# Reshaping a minibinder against ribosomal RNA large subunit methyltransferase H

A phenylalanine on one of the target's helices stands out at this site, with hydrophobic side chains from both helices of a 67-residue minibinder gathered around it. The target is the bacterial ribosomal RNA large subunit methyltransferase H. Every structure and outcome here is a prediction, and nothing comes from a binding experiment.

Target sequence: MNISVLTIGKLKSEPIQALVSDYLQRLQHYVRIEMVTVRNESEALTKIKSHDMLIVCDERGKQMTSLELSSFLEKQQLQATKRLCFFIGDAQGHSENLRSKAHALLSFSKMTLPHEFAHVVLLEQLYRAYTILKGEPYHK

Starting binder: SNSYPGGLSEEEQMKELRRIFRNWVKEGVEEAAKEGSEEAVEELKKLRKDISKRFKKLQKKRMKENR

Predicted starting complex, target first:
């Protein structure tokens, strides 16, 4: 299973880029994962294929525990899901059209998170979920 | 967004991002506690711990690079 994180626009904050890079490098141990930068939502839609599992990051989505996210990832692997796509909108959010195509909405908190920081939080949550799935201690 | 201040040095950006993140976690914990969700409180505390640790490691790395 491959994971793609679709994002509108480039990350501009240097500390954010560094944290994203660090978590991506750690995640390579568990899963093939990439960041995919798109210019707008229209381009994102062209890159999402019919066999992809689409998850949209939205504060109105389900607030999953680390155990729940770990179980979700295990389920996708057992179902032979080829690609799991996470979408993070820009500061303007995302359309109802994109939301309606999502298989699930994912939230990290009911509080609105700044757009670029959402990338760091998503990747930390994925990393934590994989360490649980593999039975590894996560003391950091 | 307010998490992306132009013209600041990397160190200044890091301080601002840490402040924003700590406030976001604090507000999230307060809301989860008000709703009685101890599970959400603990998840946010774990998230705070690790990302704060990553900020500290990044700060140490930048200090070594500037020697």
């Amino acid at each position: 299973m491959n994971i793609s994180v679709l994002t509108i626009g480039k990350l501009k904050s240097e500390p954010i880029q560094a944290l994203v890079s660090d978590y991506l490098q750690r995640l390579q141990h568990y899963v093939r994962i990439e960041m995919v930068t798109v210019r707008n939502e229209s381009e994102a839609l062209t890159k999402i294929k019919s066999h992809d599992m689409l998850i949209v990051c939205d504060e109105r989505g389900k607030q999953m525990t680390s155990l729940e996210l770990s179980s979700f990832l295990e389920k996708q692997q057992l179902q032979a899901t080829k690609r799991l796509c996470f979408f993070i909108g820009d500061a303007q959010g995302h359309s109802e059209n994109l939301r309606s195509k999502a298989h699930a909405l994912l939230s990290f908190s009911k509080m609105t998170l700044p757009h670029e920081f959402a990338h760091v939080v998503l990747l930390e949550q994925l990393y934590r979920a994989y360490t649980i799935l593999k039975g590894e201690p996560y003391h950091k | 967004s307010n998490s992306y201040p132009g013209g600041l040095s990397e160190e200044e950006q890091m301080k601002e991002l840490r402040r924003i993140f700590r406030n976001w976690v604090k507000e999230g914990v307060e809301e989860a506690a008000k709703e009685g969700s101890e599970e959400a409180v603990e998840e946010l505390k774990k998230l705070r711990k690790d990302i704060s640790k990553r900020f500290k490691k990044l700060q140490k790395k930048r200090m070594k690079e500037n020697r």

That phenylalanine is the target's F117, met by binder residues L17, F21, I51 and F55. The binder's first helix also runs past a target loop spanning F108 to P114, while its second reaches the target's S66, E124 and R128. Each variant changes the best design so far, called the parent, and is compared with it.

## 1. E43D and I51T

With E43D and I51T, both in the binder's second helix, predicted affinity is far lower, so the parent stays. D43 keeps the hydrogen bonds to target S66 but no longer reaches T65. Where I51 nestled against the target's F117, V120, V121 and E124, T51 only grazes Y23 and E124. Putting a smaller, polar residue on this hydrophobic patch probably costs the most, though neither change is tested alone.

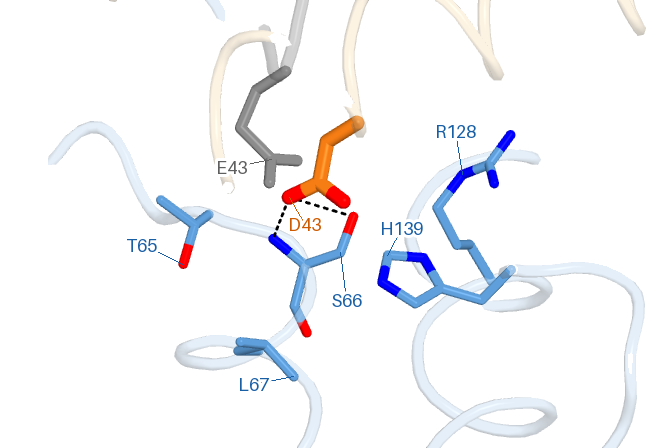
E43D near target T65, S66 and R128, with the old side chain in gray, the new one in orange and target residues in blue. Each close-up shows one of several predicted models, with close polar atoms joined by dashes; only those that persist from model to model count as bonds in the text.

## 2. E27W and E31R

This first-helix pair underperforms badly in silico and is dropped. W27 rests on target M111 just as E27 did, whereas R31 gives up most of E31's contact with that methionine. The arginine also brings positive charge near target K110, which may be unfavorable.

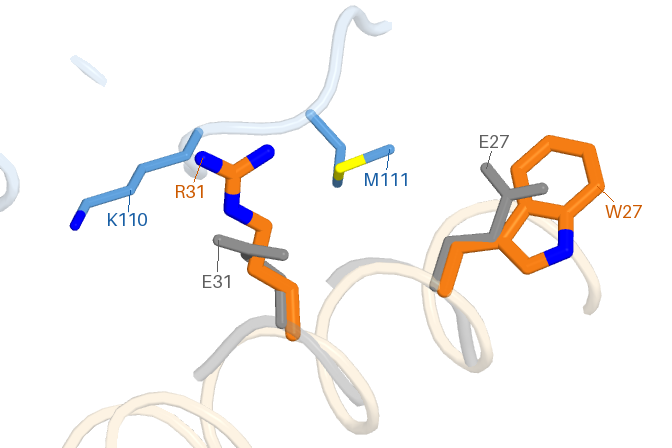
E27W and E31R beside target K110 and M111.

## 3. S3T and L47K

The variant carrying S3T and L47K is predicted to bind much worse and is set aside. The model cannot place it reliably, so its contacts are unknown. In the parent, S3 lies in a loop with no lasting hold on the target, while L47 sits against target V121 and E124. Forcing a charge into the leucine's place is the likelier problem.

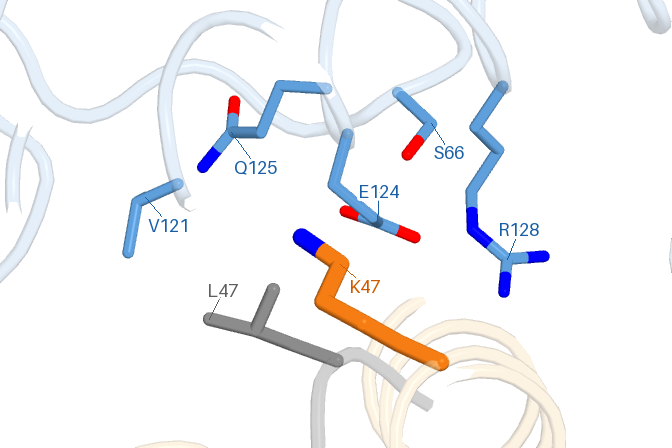
L47K with target V121, E124, Q125 and R128.

## 4. G28S

G28S comes out ahead in the prediction and becomes the parent. The glycine, in the first helix, only brushed the target's S109 and M111. Serine adds a hydroxyl that hydrogen bonds to S109. The gain belongs to this one change, and plausibly reflects a small polar group fitting where the helix passes close to the loop.

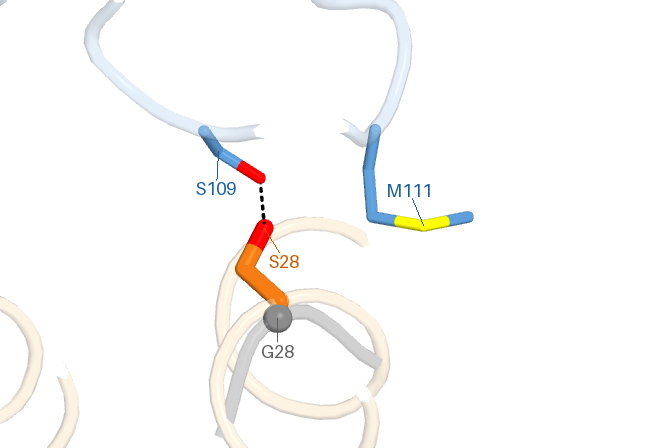
G28S next to target S109 and M111.

## 5. E39Q and F55Q

Together, E39Q and F55Q are predicted to be severely damaging, and neither is kept. No dependable binding arrangement emerges. At opposite ends of the parent's second helix, E39 leans on target T65 and F55 on L19 and F117. Glutamine resembles glutamate but is a poor substitute for an aromatic ring, so suspicion falls on F55Q.

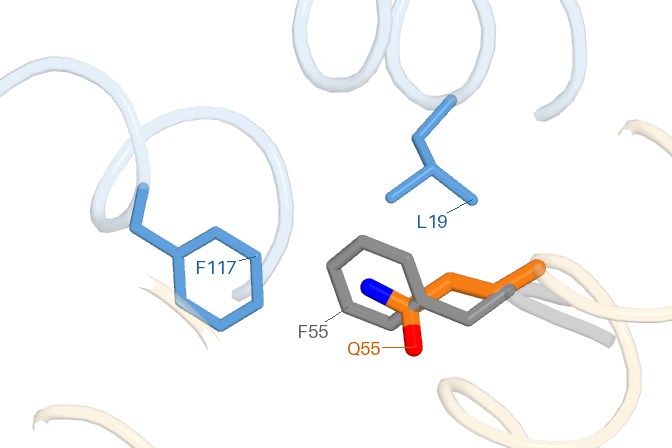
F55Q beside target L19 and F117.

## 6. L47F and D50E

Predicted affinity is lower with L47F and D50E, leaving the parent in place. F47 touches the same target residues as the leucine, V121 and E124. E50 still lies against target Y138 but loses the aspartate's hydrogen bonds to Y23 and Y138. Nearby, binder I51 shifts from target V120 toward Y23, hinting that the larger side chains disturb the fit.

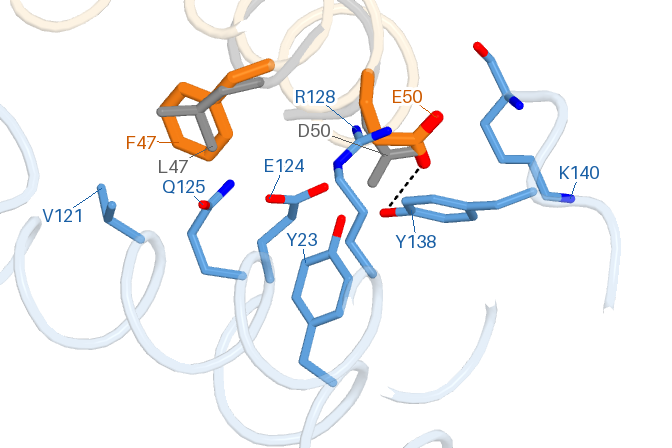
L47F and D50E among target Y23, V121, E124 and Y138.

## 7. L44V and K46Q

L44V with K46Q falls far behind in the prediction and is discarded. In the second helix, L44 only skimmed target F108, and the shorter valine loses even that. Q46 lies against target R128, but lacks K46's backbone hydrogen bond to it and the contact with H139. Both positions may need more reach than these residues offer.

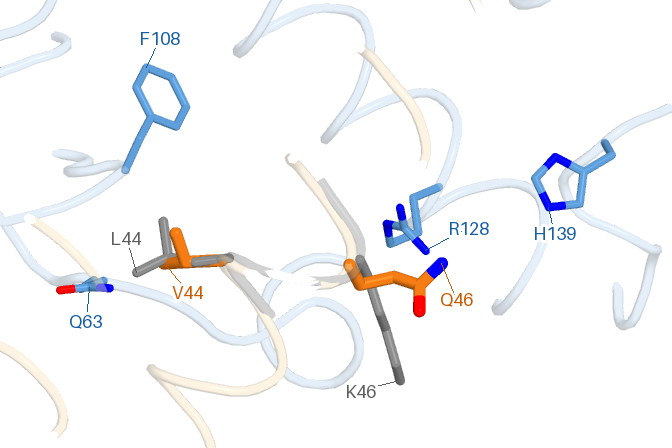
L44V and K46Q with target F108, R128 and H139.

## 8. E35L and D50W

The combination of E35L and D50W underperforms in silico, so the parent stands. Leucine cannot maintain the salt bridge from binder E35 to target K110, and it loses touch with the target. W50 spreads across the target's Y138, H139 and K140 but gives up the aspartate's hydrogen bonds. The added surface does not appear to repay the lost polar interactions.

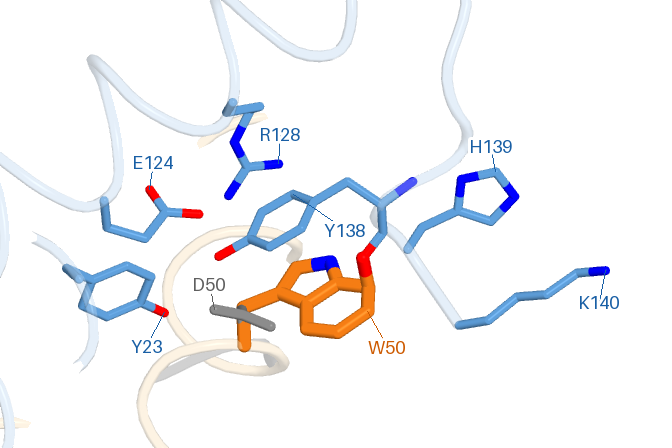
D50W near target Y138, H139 and K140.

## 9. E35D and E43L

This variant, with E35D and E43L, is predicted to bind far worse and goes no further. D35 preserves the salt bridge to target K110. L43 settles against target T65 and Q125, but its hydrocarbon side chain cannot replace the glutamate's hydrogen bonds to the side chain and backbone of S66. That looks like the more serious loss.

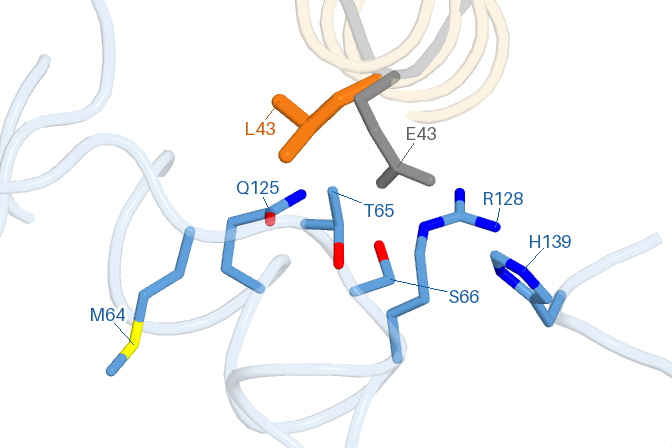
E43L near target T65, S66 and Q125.

## 10. L44F and K46R

L44F plus K46R outperforms the parent in silico, and both changes carry forward. The ring of F44 lies against the target's F108 and S109, turning a glancing contact into real packing. R46 rests along target R128 and H139, despite sharing R128's charge. Meanwhile, binder D50 trades its hydrogen bonds to target Y23 and Y138 for a salt bridge with R128. Better filling beside F108 is an appealing explanation, but the credit cannot be divided.

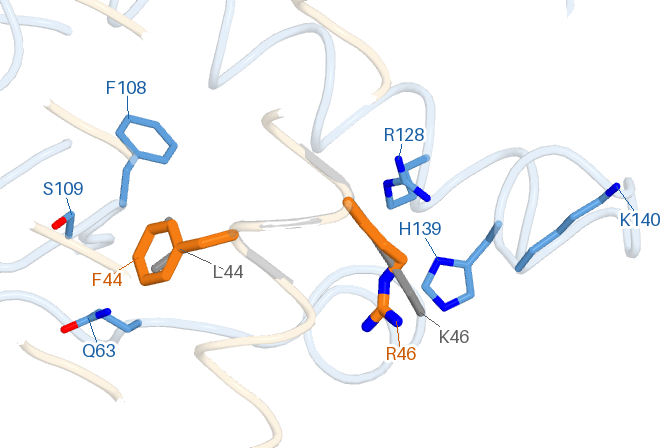
L44F and K46R with target F108, S109, R128 and H139.

## 11. D50S and I51L

D50S and I51L are predicted to be tolerated, with no clear gain, so the parent is retained. Serine gives up the salt bridge to target R128, but hydrogen bonds to both R128 and E124 and removes a negative charge beside the latter. L51 keeps the target's F117, V120 and E124 while exchanging V121 for Y23. Both changes could be neutral, or one could offset the other.

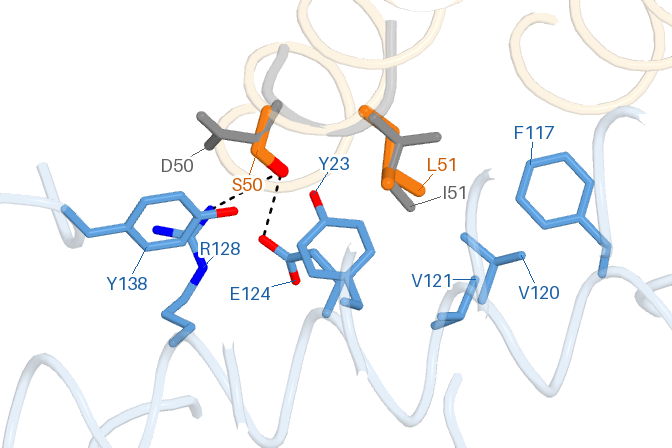
D50S and I51L among target Y23, F117, V120, E124 and R128.

## 12. K53R

K53R leaves predicted affinity about the same and is not adopted. Neither side chain at this second-helix position makes lasting contact with the target, which fits the indifference to swapping one positive residue for another.

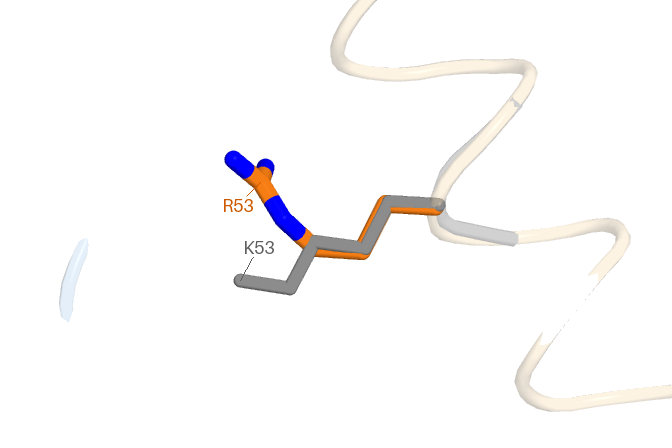
K53R, with no target residue close enough to be drawn.

## 13. I51M

On its own, I51M comes out behind in the prediction, and the isoleucine stays. Methionine keeps the target's F117, V120 and E124 and picks up Y23, but both it and binder L47 lose V121. L51 met the same target residues without an overall penalty, although it had D50S alongside, so contacts alone do not settle the matter. A branched, less flexible side chain may suit this patch better.

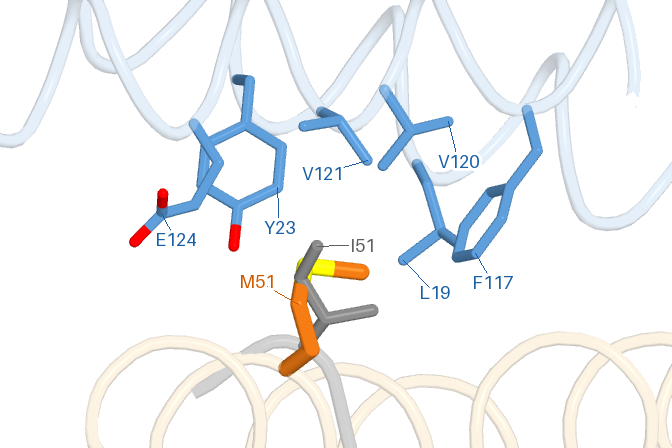
I51M among target Y23, F117, V120, V121 and E124.

## 14. E35Q and E43P

Predicted affinity drops steeply with E35Q and E43P, and the parent remains. Neutral Q35 forfeits the salt bridge to target K110. P43 loses hold of target T65 and S66, and proline may also distort the second helix. Consistent with that, binder E39 slips off target T65 and binder I51 off V121.

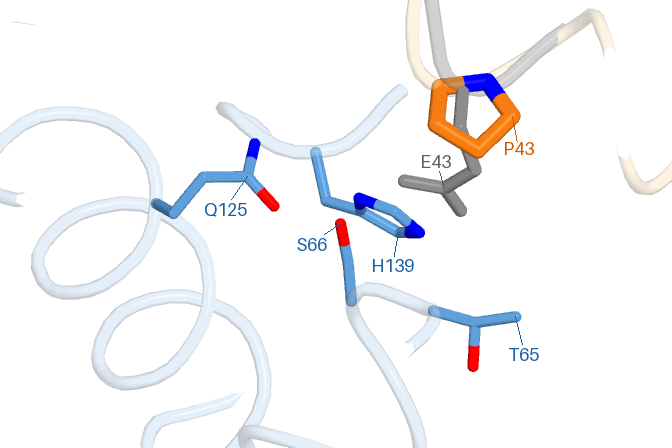
E43P near target T65 and S66.

## 15. Y4F and F21Y

Removing a hydroxyl with Y4F and adding one with F21Y is predicted to be damaging, and neither change is kept. In the binder's opening loop, F4 retains target S13 but loses E14. Y21 still meets target F117, though its polar tip may suit those hydrophobic surroundings poorly. Elsewhere, binder E31 and D50 lose salt bridges to target K110 and R128, with D50 returning to the tyrosines. The cause is hard to pin down.

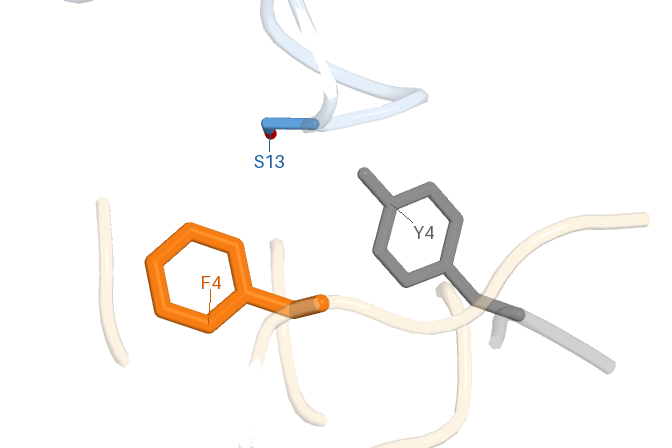
Y4F beside target S13, with the old binder laid onto the new pose.

## 16. E27K and D50A

The variant with E27K and D50A is predicted to bind better and replaces the parent. K27 rests on target M111 as the glutamate did. A50 surrenders the salt bridge to target R128, but sits against E124 without an opposing negative charge. Binder R46 also gains a backbone hydrogen bond to target R128 and contact with K140. Relieved repulsion and alanine's liking for helices may both help, although E27K could contribute too.

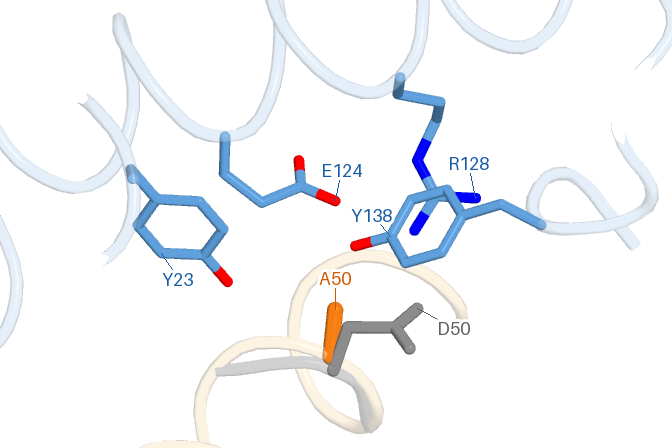
D50A among target Y23, E124, R128 and Y138.

## What this target wants from a binder

The best design carries E27K, G28S, L44F, K46R and D50A. It far outperforms the starting binder in silico, with a confidently modelled interface.

Final binder: SNSYPGGLSEEEQMKELRRIFRNWVKKSVEEAAKEGSEEAVEEFKRLRKAISKRFKKLQKKRMKENR

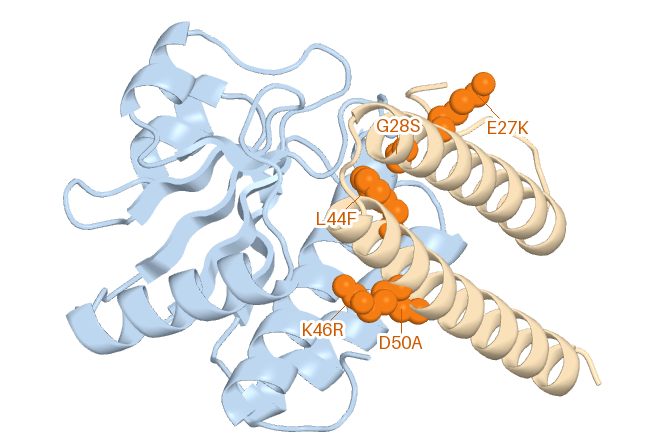
The final complex, with the target in pale blue, the binder in pale orange and changed side chains as orange spheres.

The predictions favor a hydrophobic center, with binder L17, F21, I51 and F55 around target F117, and L47 against V121. Isoleucine suits position 51, with leucine a possible alternative. Variants placing polar or charged residues at 47, 51 or 55 all fare much worse, though each includes a second change.

Along the target's F108 to P114 loop, the modelled interface uses binder W24, never varied here, a small hydrogen-bonding serine at 28 and an aromatic ring at 44. Of the adopted changes, only G28S shows its predicted benefit alone.

At the edges, the predictions favor an acidic binder residue at 35 facing target K110, glutamate at 43 for T65 and S66, and a long basic side chain at 46 along R128 and H139. Binder position 50 appears to do best small and uncharged beside target E124. Paired results suggest avoiding bulk at 50, shortening at 44, and any replacement of E43, especially proline.